Designing a minibinder against an N-acetyltransferase domain

The surface our binder covered, on an N-acetyltransferase domain-containing protein, had three parts: a helix bearing leucines and charged side chains, a loop with an exposed proline and leucine, and between them a cleft lined by tryptophans and strand backbone.

The target: MPESVIRPARPNEYDAIARLWMESWCSTGLETPSDKLLELLQERVPREVAGGWSLYVADDDGRLAAMLAINLPRLYLDQLMIAPAYQGRSLGRRLLAFTHELLPDEVWLRCAEGNEKAWRWYEREGFVLEKKEADPLHGRIMKYYRWKRESHDTR

The starting binder, 79 residues long: MSKIEFSEDEVFDEMSKGKSPEQRKALREFLREHLKEAQRKVSKEFFKNGGTDPKEAFSLLIEYLSLLMIVYSWSNYLQ

The predicted pose of the binder on its target:
């Protein structure tokens, strides 16, 4: 069966990416979708690309299955969101492997404490918890994780 | 220009009530990054809809910024 293709996002896809982002986040149950939040995400995507995101999609024969946003200079995996219909199909591992090709030595991320499935998965994939704290801006408890390449695993 | 414009200090004063020094610092940085564009968008929509009351415009701006902080709280999600 053909796999989705991980490739750079196109500017004409940014609005659809924002919708994917909202649907994926809201599938956690931590937020309820709304047109207002969608508008804010649609504004955020181009702003973040201009501000340093390298933005990728997983393209399943014209259907967007995932988004992946990385700030390469900061070694930061900002967003990894999988559309609900594509969850549970090992796409996350492919996106993380792609991330490691771009950031082979080290990558860090933040994950909401309430998103237990996600941070458990990151731990299984070799990320190590560095700290847990409430974000001073929005108050959500965030878990901070880092992955570092071990010397015997070097490529 | 016939647009309503609020200073960073005015917005900060409203949104920083009851917050710790660390929270205030984070809010100030957020406003520095986002207030100008947020104000432009809220003002444009406010006048497009026939708005005239500066108190109403201010309330809409605070609501917009609060919702914006919510979308910036979204972490990496994966299943």
């Amino acid at each position: 069966m053909p796999e989705s293709v991980i490739r750079p996002a196109r500017p004409n896809e940014y609005d659809a990416i924002a919708r994917l982002w909202m649907e994926s986040w809201c599938s956690t149950g931590l937020e309820t979708p709304s047109d207002k939040l969608l508008e804010l995400l649609q504004e955020r995507v181009p702003r973040e690309v201009a501000g340093g995101w390298s933005l990728y999609v997983a393209d399943d024969d014209g259907r967007l299955a995932a988004m992946l946003a990385i700030n390469l200079p900061r070694l930061y995996l900002d967003q990894l969101m999988i559309a609900p219909a594509y969850q549970g199909r090992s796409l996350g591992r492919r996106l993380l492997a792609f991330t490691h090709e771009l950031l082979p030595d080290e990558v860090w991320l933040r994950c909401a404490e309430g998103n237990e499935k996600a941070w458990r998965w990151y731990e299984r994939e070799g990320f190590v918890l560095e700290k847990k704290e409430a974000d001073p801006l929005h108050g959500r408890i965030m878990k901070y994780y880092r992955w570092k390449r071990e010397s015997h695993d070097t490529r | 220009m016939s647009k309503i414009e609020f200073s960073e200090d005015e917005v900060f004063d409203e949104m920083s009530k009851g917050k710790s020094p660390e929270q205030r610092k984070a809010l100030r940085e957020f406003l520095r990054e986002h207030l100008k564009e947020a104000q432009r968008k809220v003002s444009k929509e406010f006048f497009k809809n026939g708005g005239t009351d500066p108190k109403e415009a201010f309330s809409l701006l605070i609501e917009y910024l609060s919702l914006l902080m919510i979308v910036y709280s979204w972490s990496n999600y994966l299943q």

The binder's second and third helices met the target's helix around L40 and its loop around L137, while the binder's C-terminal tail lay in the cleft. Every structure and outcome here was computed, and none was measured. Each step mutated the template, meaning the best binder so far.

1. We began with E22->K and Y77->G. The binder's E22 had rested on the target's P136, and its Y77 had touched W25, T28 and M81 and hydrogen-bonded to S27 and Q87. So, this variant versus the template: the variant was predicted to bind tighter, and we kept both mutations. The lysine formed a salt bridge with the target's E133. The glycine gave up the ring's contacts but held a backbone hydrogen bond to the target's L80. A better charge match or a less crowded tail could have been responsible.

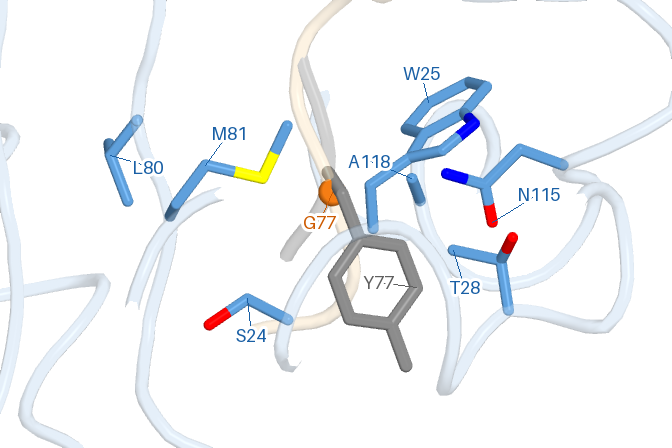
Y77->G near the target's W25, T28 and M81, with the old side chain gray, the new one orange and target residues blue. Only one of the repeated predictions is pictured each time, with dashes for its possible hydrogen bonds; some don't hold up in repeat predictions, and the text doesn't count them.

2. Next came L68->K, S73->R and W74->M. The leucine had grazed the target's L40, the serine had contacted H138 and R140, and the tryptophan had lain against M22, W25, E31 and L41. With these introduced, the modelled complex was tighter, and all three joined the template. The lysine paired with the target's E43 and the arginine with D135, although each also approached a positive charge. The methionine settled against the target's W21 and W25. The salt bridges plausibly helped, but no mutation could be credited alone.

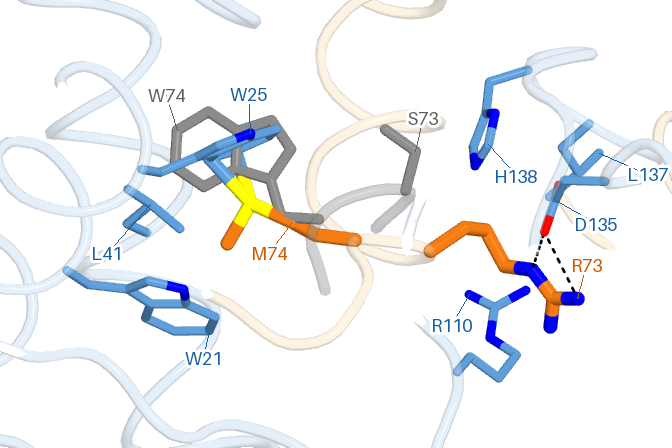
W74->M and S73->R, with the target's W21, W25, D135 and H138.

3. This step combined M69->A, I70->V and S75->Q. The methionine had touched the target's L137, the isoleucine W25, H138 and R140, and the serine C111, A112 and M142. The set was likely very detrimental to binding, relative to the template. The valine no longer reached the target's W25, and the glutamine traded a hydrogen bond to A112 for one to Y76. Thinner helix packing or a crowded tail may have been the cost.

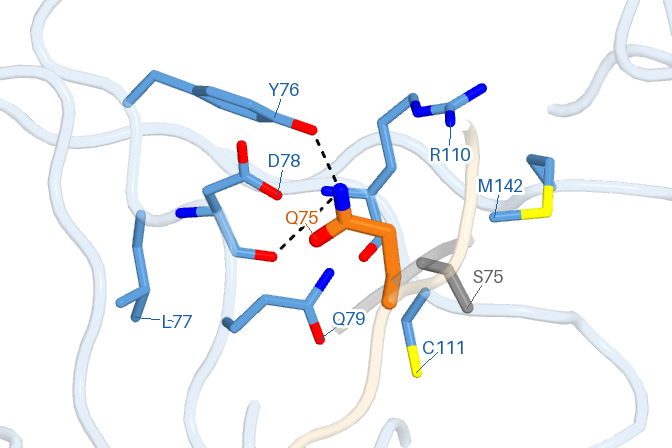
S75->Q, with the target's Y76, R110 and M142.

4. Then we tried S75->F alone, replacing the serine that hydrogen-bonded to the backbone of the target's A112. Against the template, it was predicted to make a poorer binder. The ring lay elsewhere, among the target's W21, W25, L37 and L41, and the binder's I70 lost H138 and R140. I inferred that accommodating the bulk had displaced the binder.

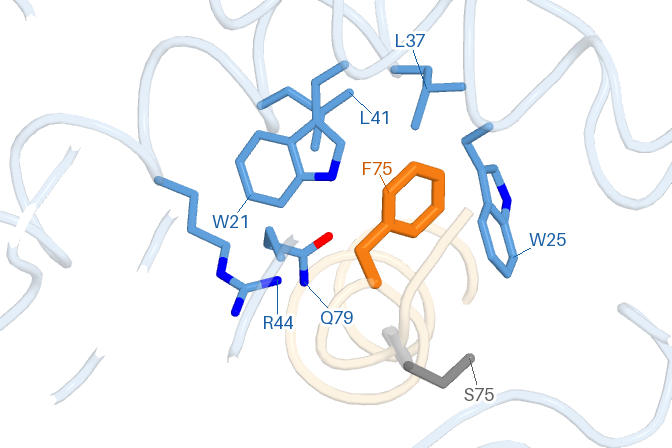
S75->F near the target's W21, W25 and L41, with the old binder laid onto the new pose.

5. L78->E changed a tail leucine that had leaned on the target's T28 and Q87. On the prediction, I called it a loser for binding. The glutamate kept only T28, and distant salt bridges to the target's R47 and E43 disappeared. A carboxylate, which is costly to strip of water, probably suited this spot less than leucine did.

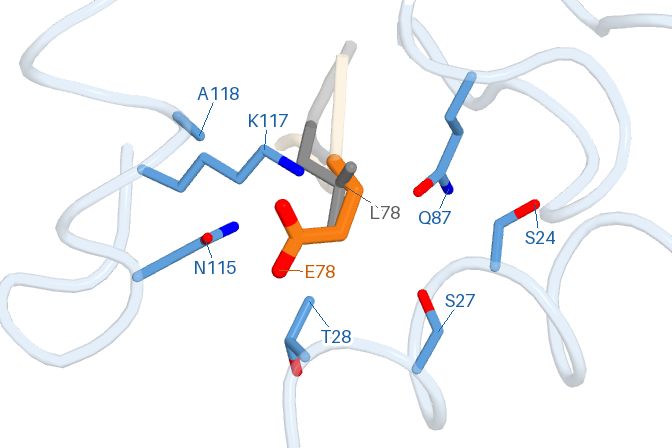
L78->E, with the target's T28, Q87 and K117.

6. S75->G removed the serine side chain that had sat against the target's C111, A112 and M142. Set beside the template, this variant was expected to bind tighter, and it was carried forward. The glycine made just a backbone hydrogen bond, to the target's Q79. Given how glutamine and phenylalanine had fared, the tail probably needed room or backbone freedom here.

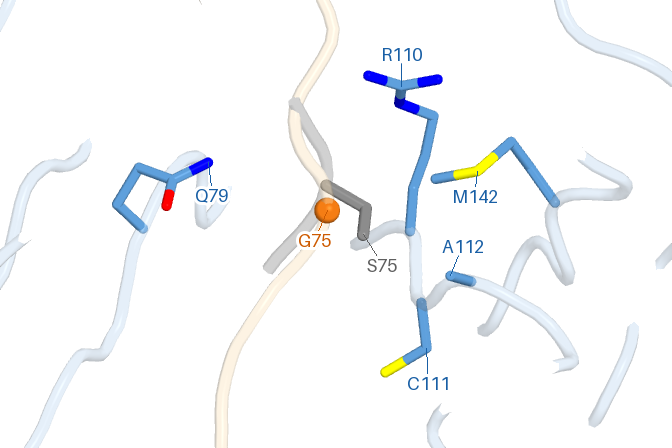
S75->G, with the target's Q79, C111 and A112.

7. Now came F30->V, Y64->F and M74->Y. The phenylalanine had covered the target's L137, the tyrosine K36 and L40, and the methionine W21 and W25. When these were introduced, the predicted complex was far weaker. The binder could not be placed reliably, so there were no trustworthy contacts to explain why.

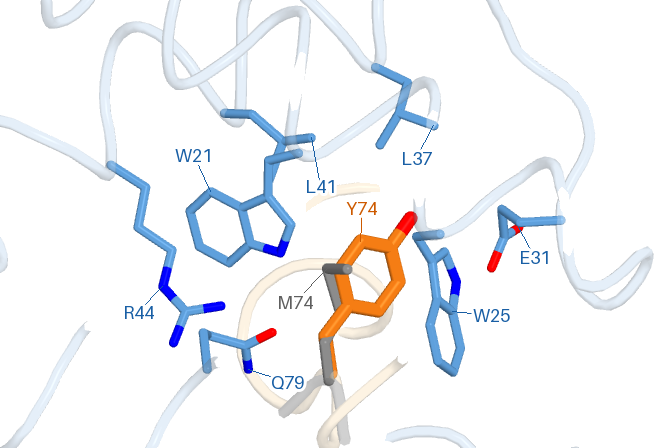
M74->Y, with the target's W21, W25 and L41.

8. G77->L put a side chain on a glycine that had only brushed the target's T28, L80, M81, N115 and A118. It was likely to be strongly detrimental to binding, compared with the template. Yet the leucine gained contacts, with the target's S24, W25, T28 and M81. Presumably these could not repay the crowding or lost flexibility in the tail.

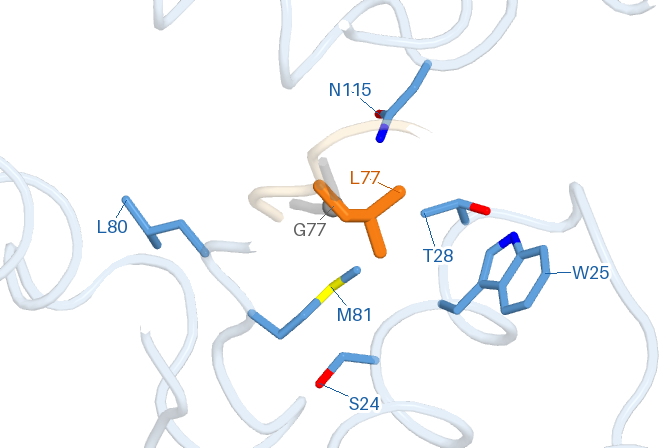
G77->L, with the target's S24, W25, T28 and M81.

9. F30->K replaced the ring on the binder's second helix that lay against the target's L137. The prediction left us with a much poorer binder than the template. No dependable pose emerged. A charged side chain may have been a bad partner for that leucine, or the ring may have supported the binder's own fold.

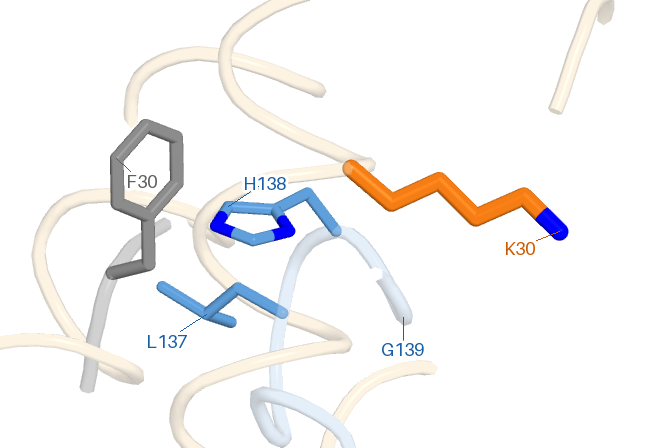
F30->K beside the target's L137 and H138, with the variant laid onto the earlier design's pose.

10. V71->F enlarged a third-helix valine that had nestled against the target's L40 and L41, its backbone bonded to R44. I called this one a heavy loser for predicted binding. The ring reached the target's W25, E31, L37 and L41 but left L40, and salt bridges to E133, R47 and E43 vanished. It seemed too large to let the helices sit as before.

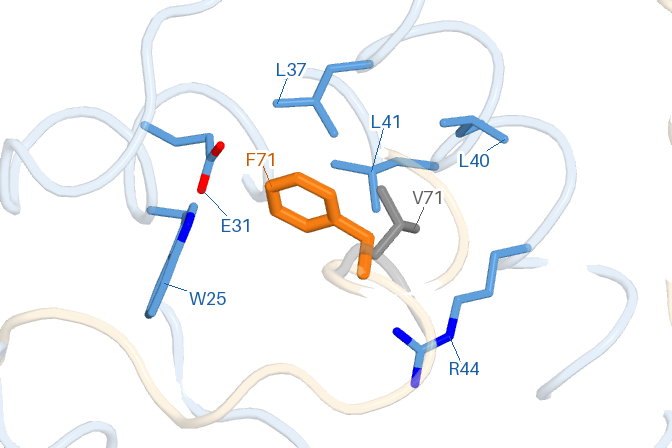
V71->F, with the target's W25, L37, L40 and L41.

11. We then made A26->G, F30->Y and L67->F. The alanine had touched the target's P136 and L137, the phenylalanine L137, and the leucine K36, L37 and L40. So, variant versus template: the variant was computed to bind far more weakly. Both new rings kept the old partners, while the glycine lost P136 and hardly reached L137. Glycine can also destabilize a helix, but these modest contact changes did not explain so large a drop.

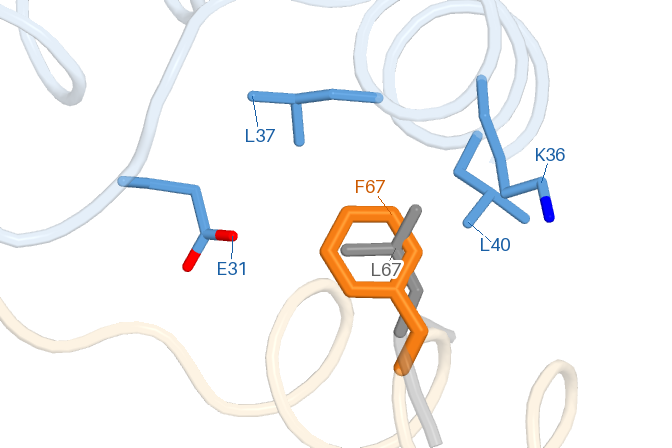
L67->F, with the target's K36, L37 and L40.

12. Y64->L, M69->F and Y72->W all fell on the third helix. The binder's Y64 had met the target's K36 and L40, its M69 had met L137, and its Y72 had lain along R44 and R47 while hydrogen-bonding to E43. With these in place, the modelled complex was much weaker. Its arrangement was uncertain, so overcrowding by the larger rings remained a guess.

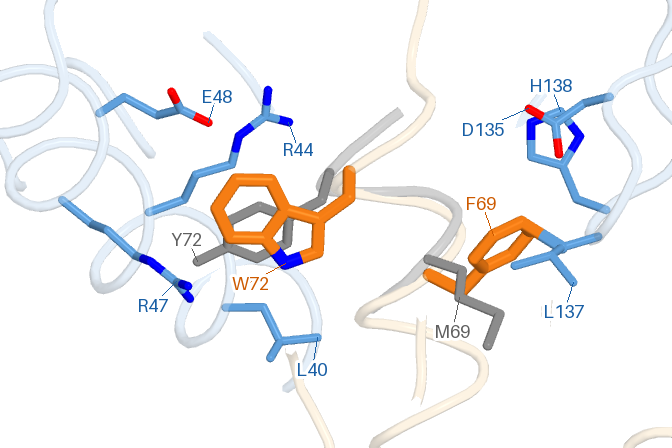
Y72->W and M69->F, with the target's R44, R47 and L137.

13. K22->M and K68->G replaced the lysines paired with the target's E133 and E43; the second had also rested on L40. Relative to the template, the pair was likely detrimental to binding. Both salt bridges went, the methionine touched the target's P136, and the glycine scarcely met L40. Lost charge pairing, lost packing or a looser helix could each have contributed.

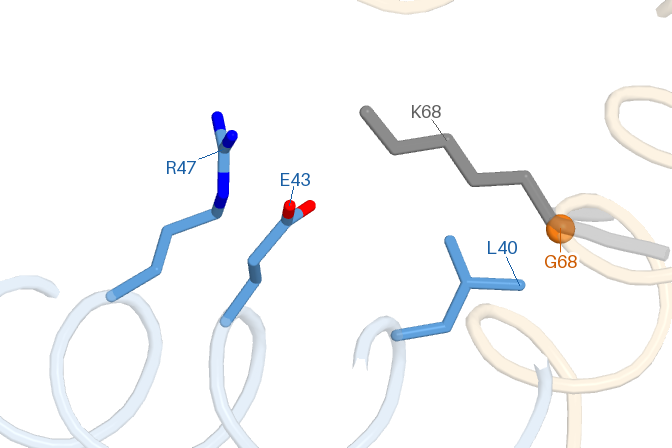
K68->G, with the target's L40, E43 and R47.

14. Next were H34->D and K68->V. The histidine had skimmed the target's R47, and the lysine had contacted L40 and E43. These were predicted to leave the binder about unchanged, and the template stayed. The aspartate found no steady partner, while the valine kept the target's L40 and removed a positive charge near R47. Salt bridges to E43, E133 and R47 were lost, so apparently they were not indispensable. Packing on L40 may have mattered more than charge at position 68.

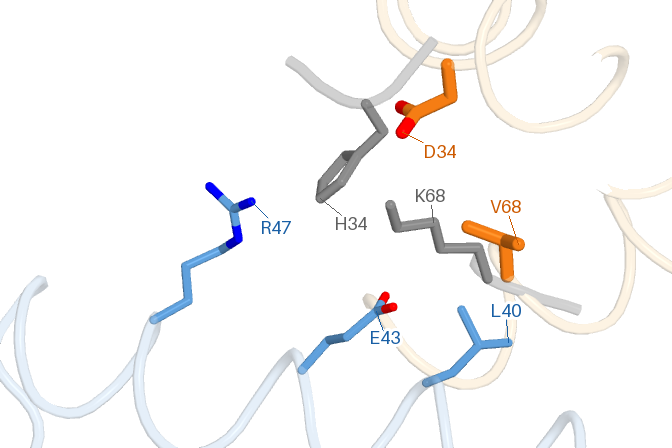
K68->V and H34->D, with the target's L40, E43 and R47.

15. F30->M and G77->E changed the ring on the target's L137 and the glycine lightly touching the cleft. Going by the prediction, I called the pair a clear loser, by a wide margin. The methionine still touched L137, and the glutamate met the target's W25 and M81 and hydrogen-bonded to A112 and N115. As with leucine at 77, extra contacts may not have paid for the bulk, though losing the ring could also have hurt.

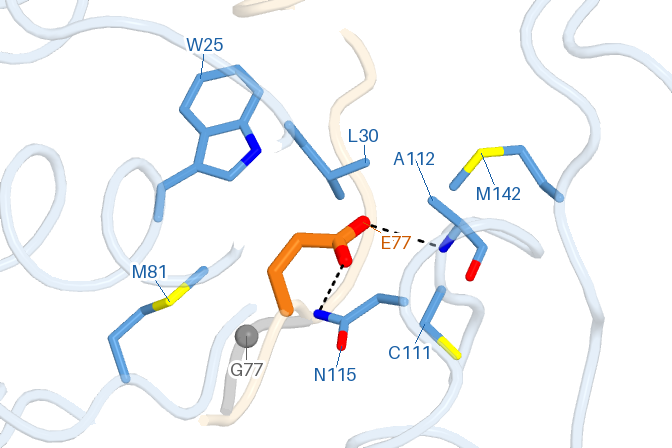
G77->E, with the target's W25, M81, A112 and N115.

16. E33->Q neutralized a second-helix glutamate that had formed a salt bridge with the target's R47. Compared with the template, the variant was predicted to bind more weakly. The glutamine kept only the backbone hydrogen bond, and the binder's E37 paired with R47 instead. That substitute apparently did not make up for the lost charge pairing and packing.

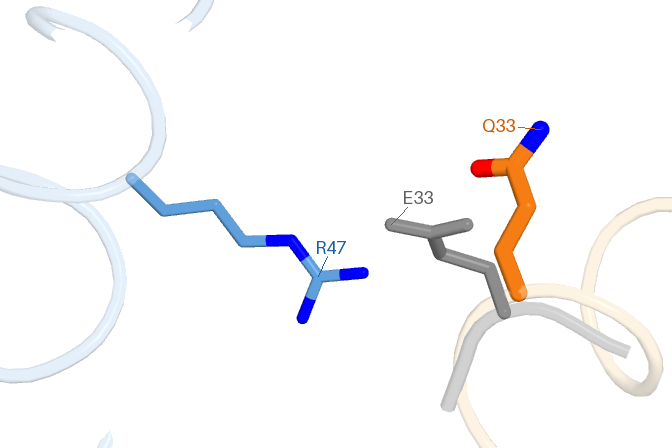
E33->Q, with the target's R47.

17. K22->I exchanged the lysine that paired with the target's E133. When it was introduced, the computed complex was weaker. The isoleucine lost the salt bridge and only grazed the target's P136. Together with the methionine variant, this suggested that a long, positive side chain suited this site better than a hydrophobic one.

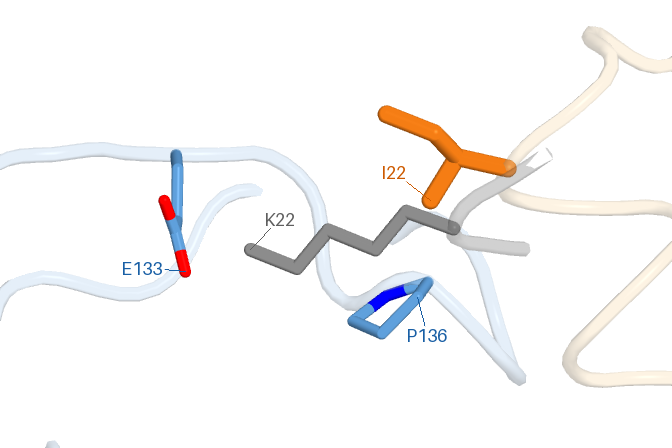
K22->I, with the target's E133 and P136.

The best design overall came from step 6 and carried E22->K, L68->K, S73->R, W74->M, S75->G and Y77->G. It was predicted to bind far better than the start, with a confidently modelled interface.

Its sequence: MSKIEFSEDEVFDEMSKGKSPKQRKALREFLREHLKEAQRKVSKEFFKNGGTDPKEAFSLLIEYLSLKMIVYRMGNGLQ

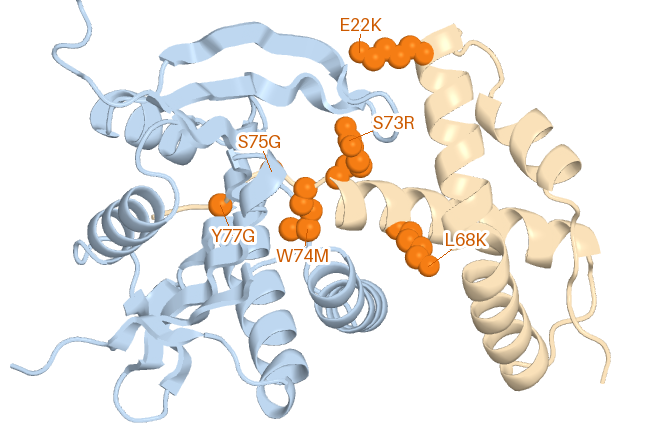
The final complex, with the target pale blue, the binder pale orange and side chains that differ from the start as orange spheres.

So what did this target want? In the cleft, the predictions favored a slim, flexible binder tail: glycine at 75 and 77, leucine at 78, and backbone hydrogen bonds to the target's strands, several through the binder's N76. On the helices they favored a compact valine at 71 against the target's L40 and L41, and phenylalanine at 30 against L137, although only lysine was tried there alone.

Around that core, they favored complementary charges: the binder's K22 facing the target's E133, and its E33 facing R47. The binder's R73 by the target's D135, and its M74 by W21 and W25, belonged to a favored combination but were never isolated, and position 68 seemed to accept lysine or valine against L40. The things to avoid were bulk at 71, 75 and 77, lysine at 30 and glutamate at 78, since a side chain that touched more of this target often made a poorer predicted binder.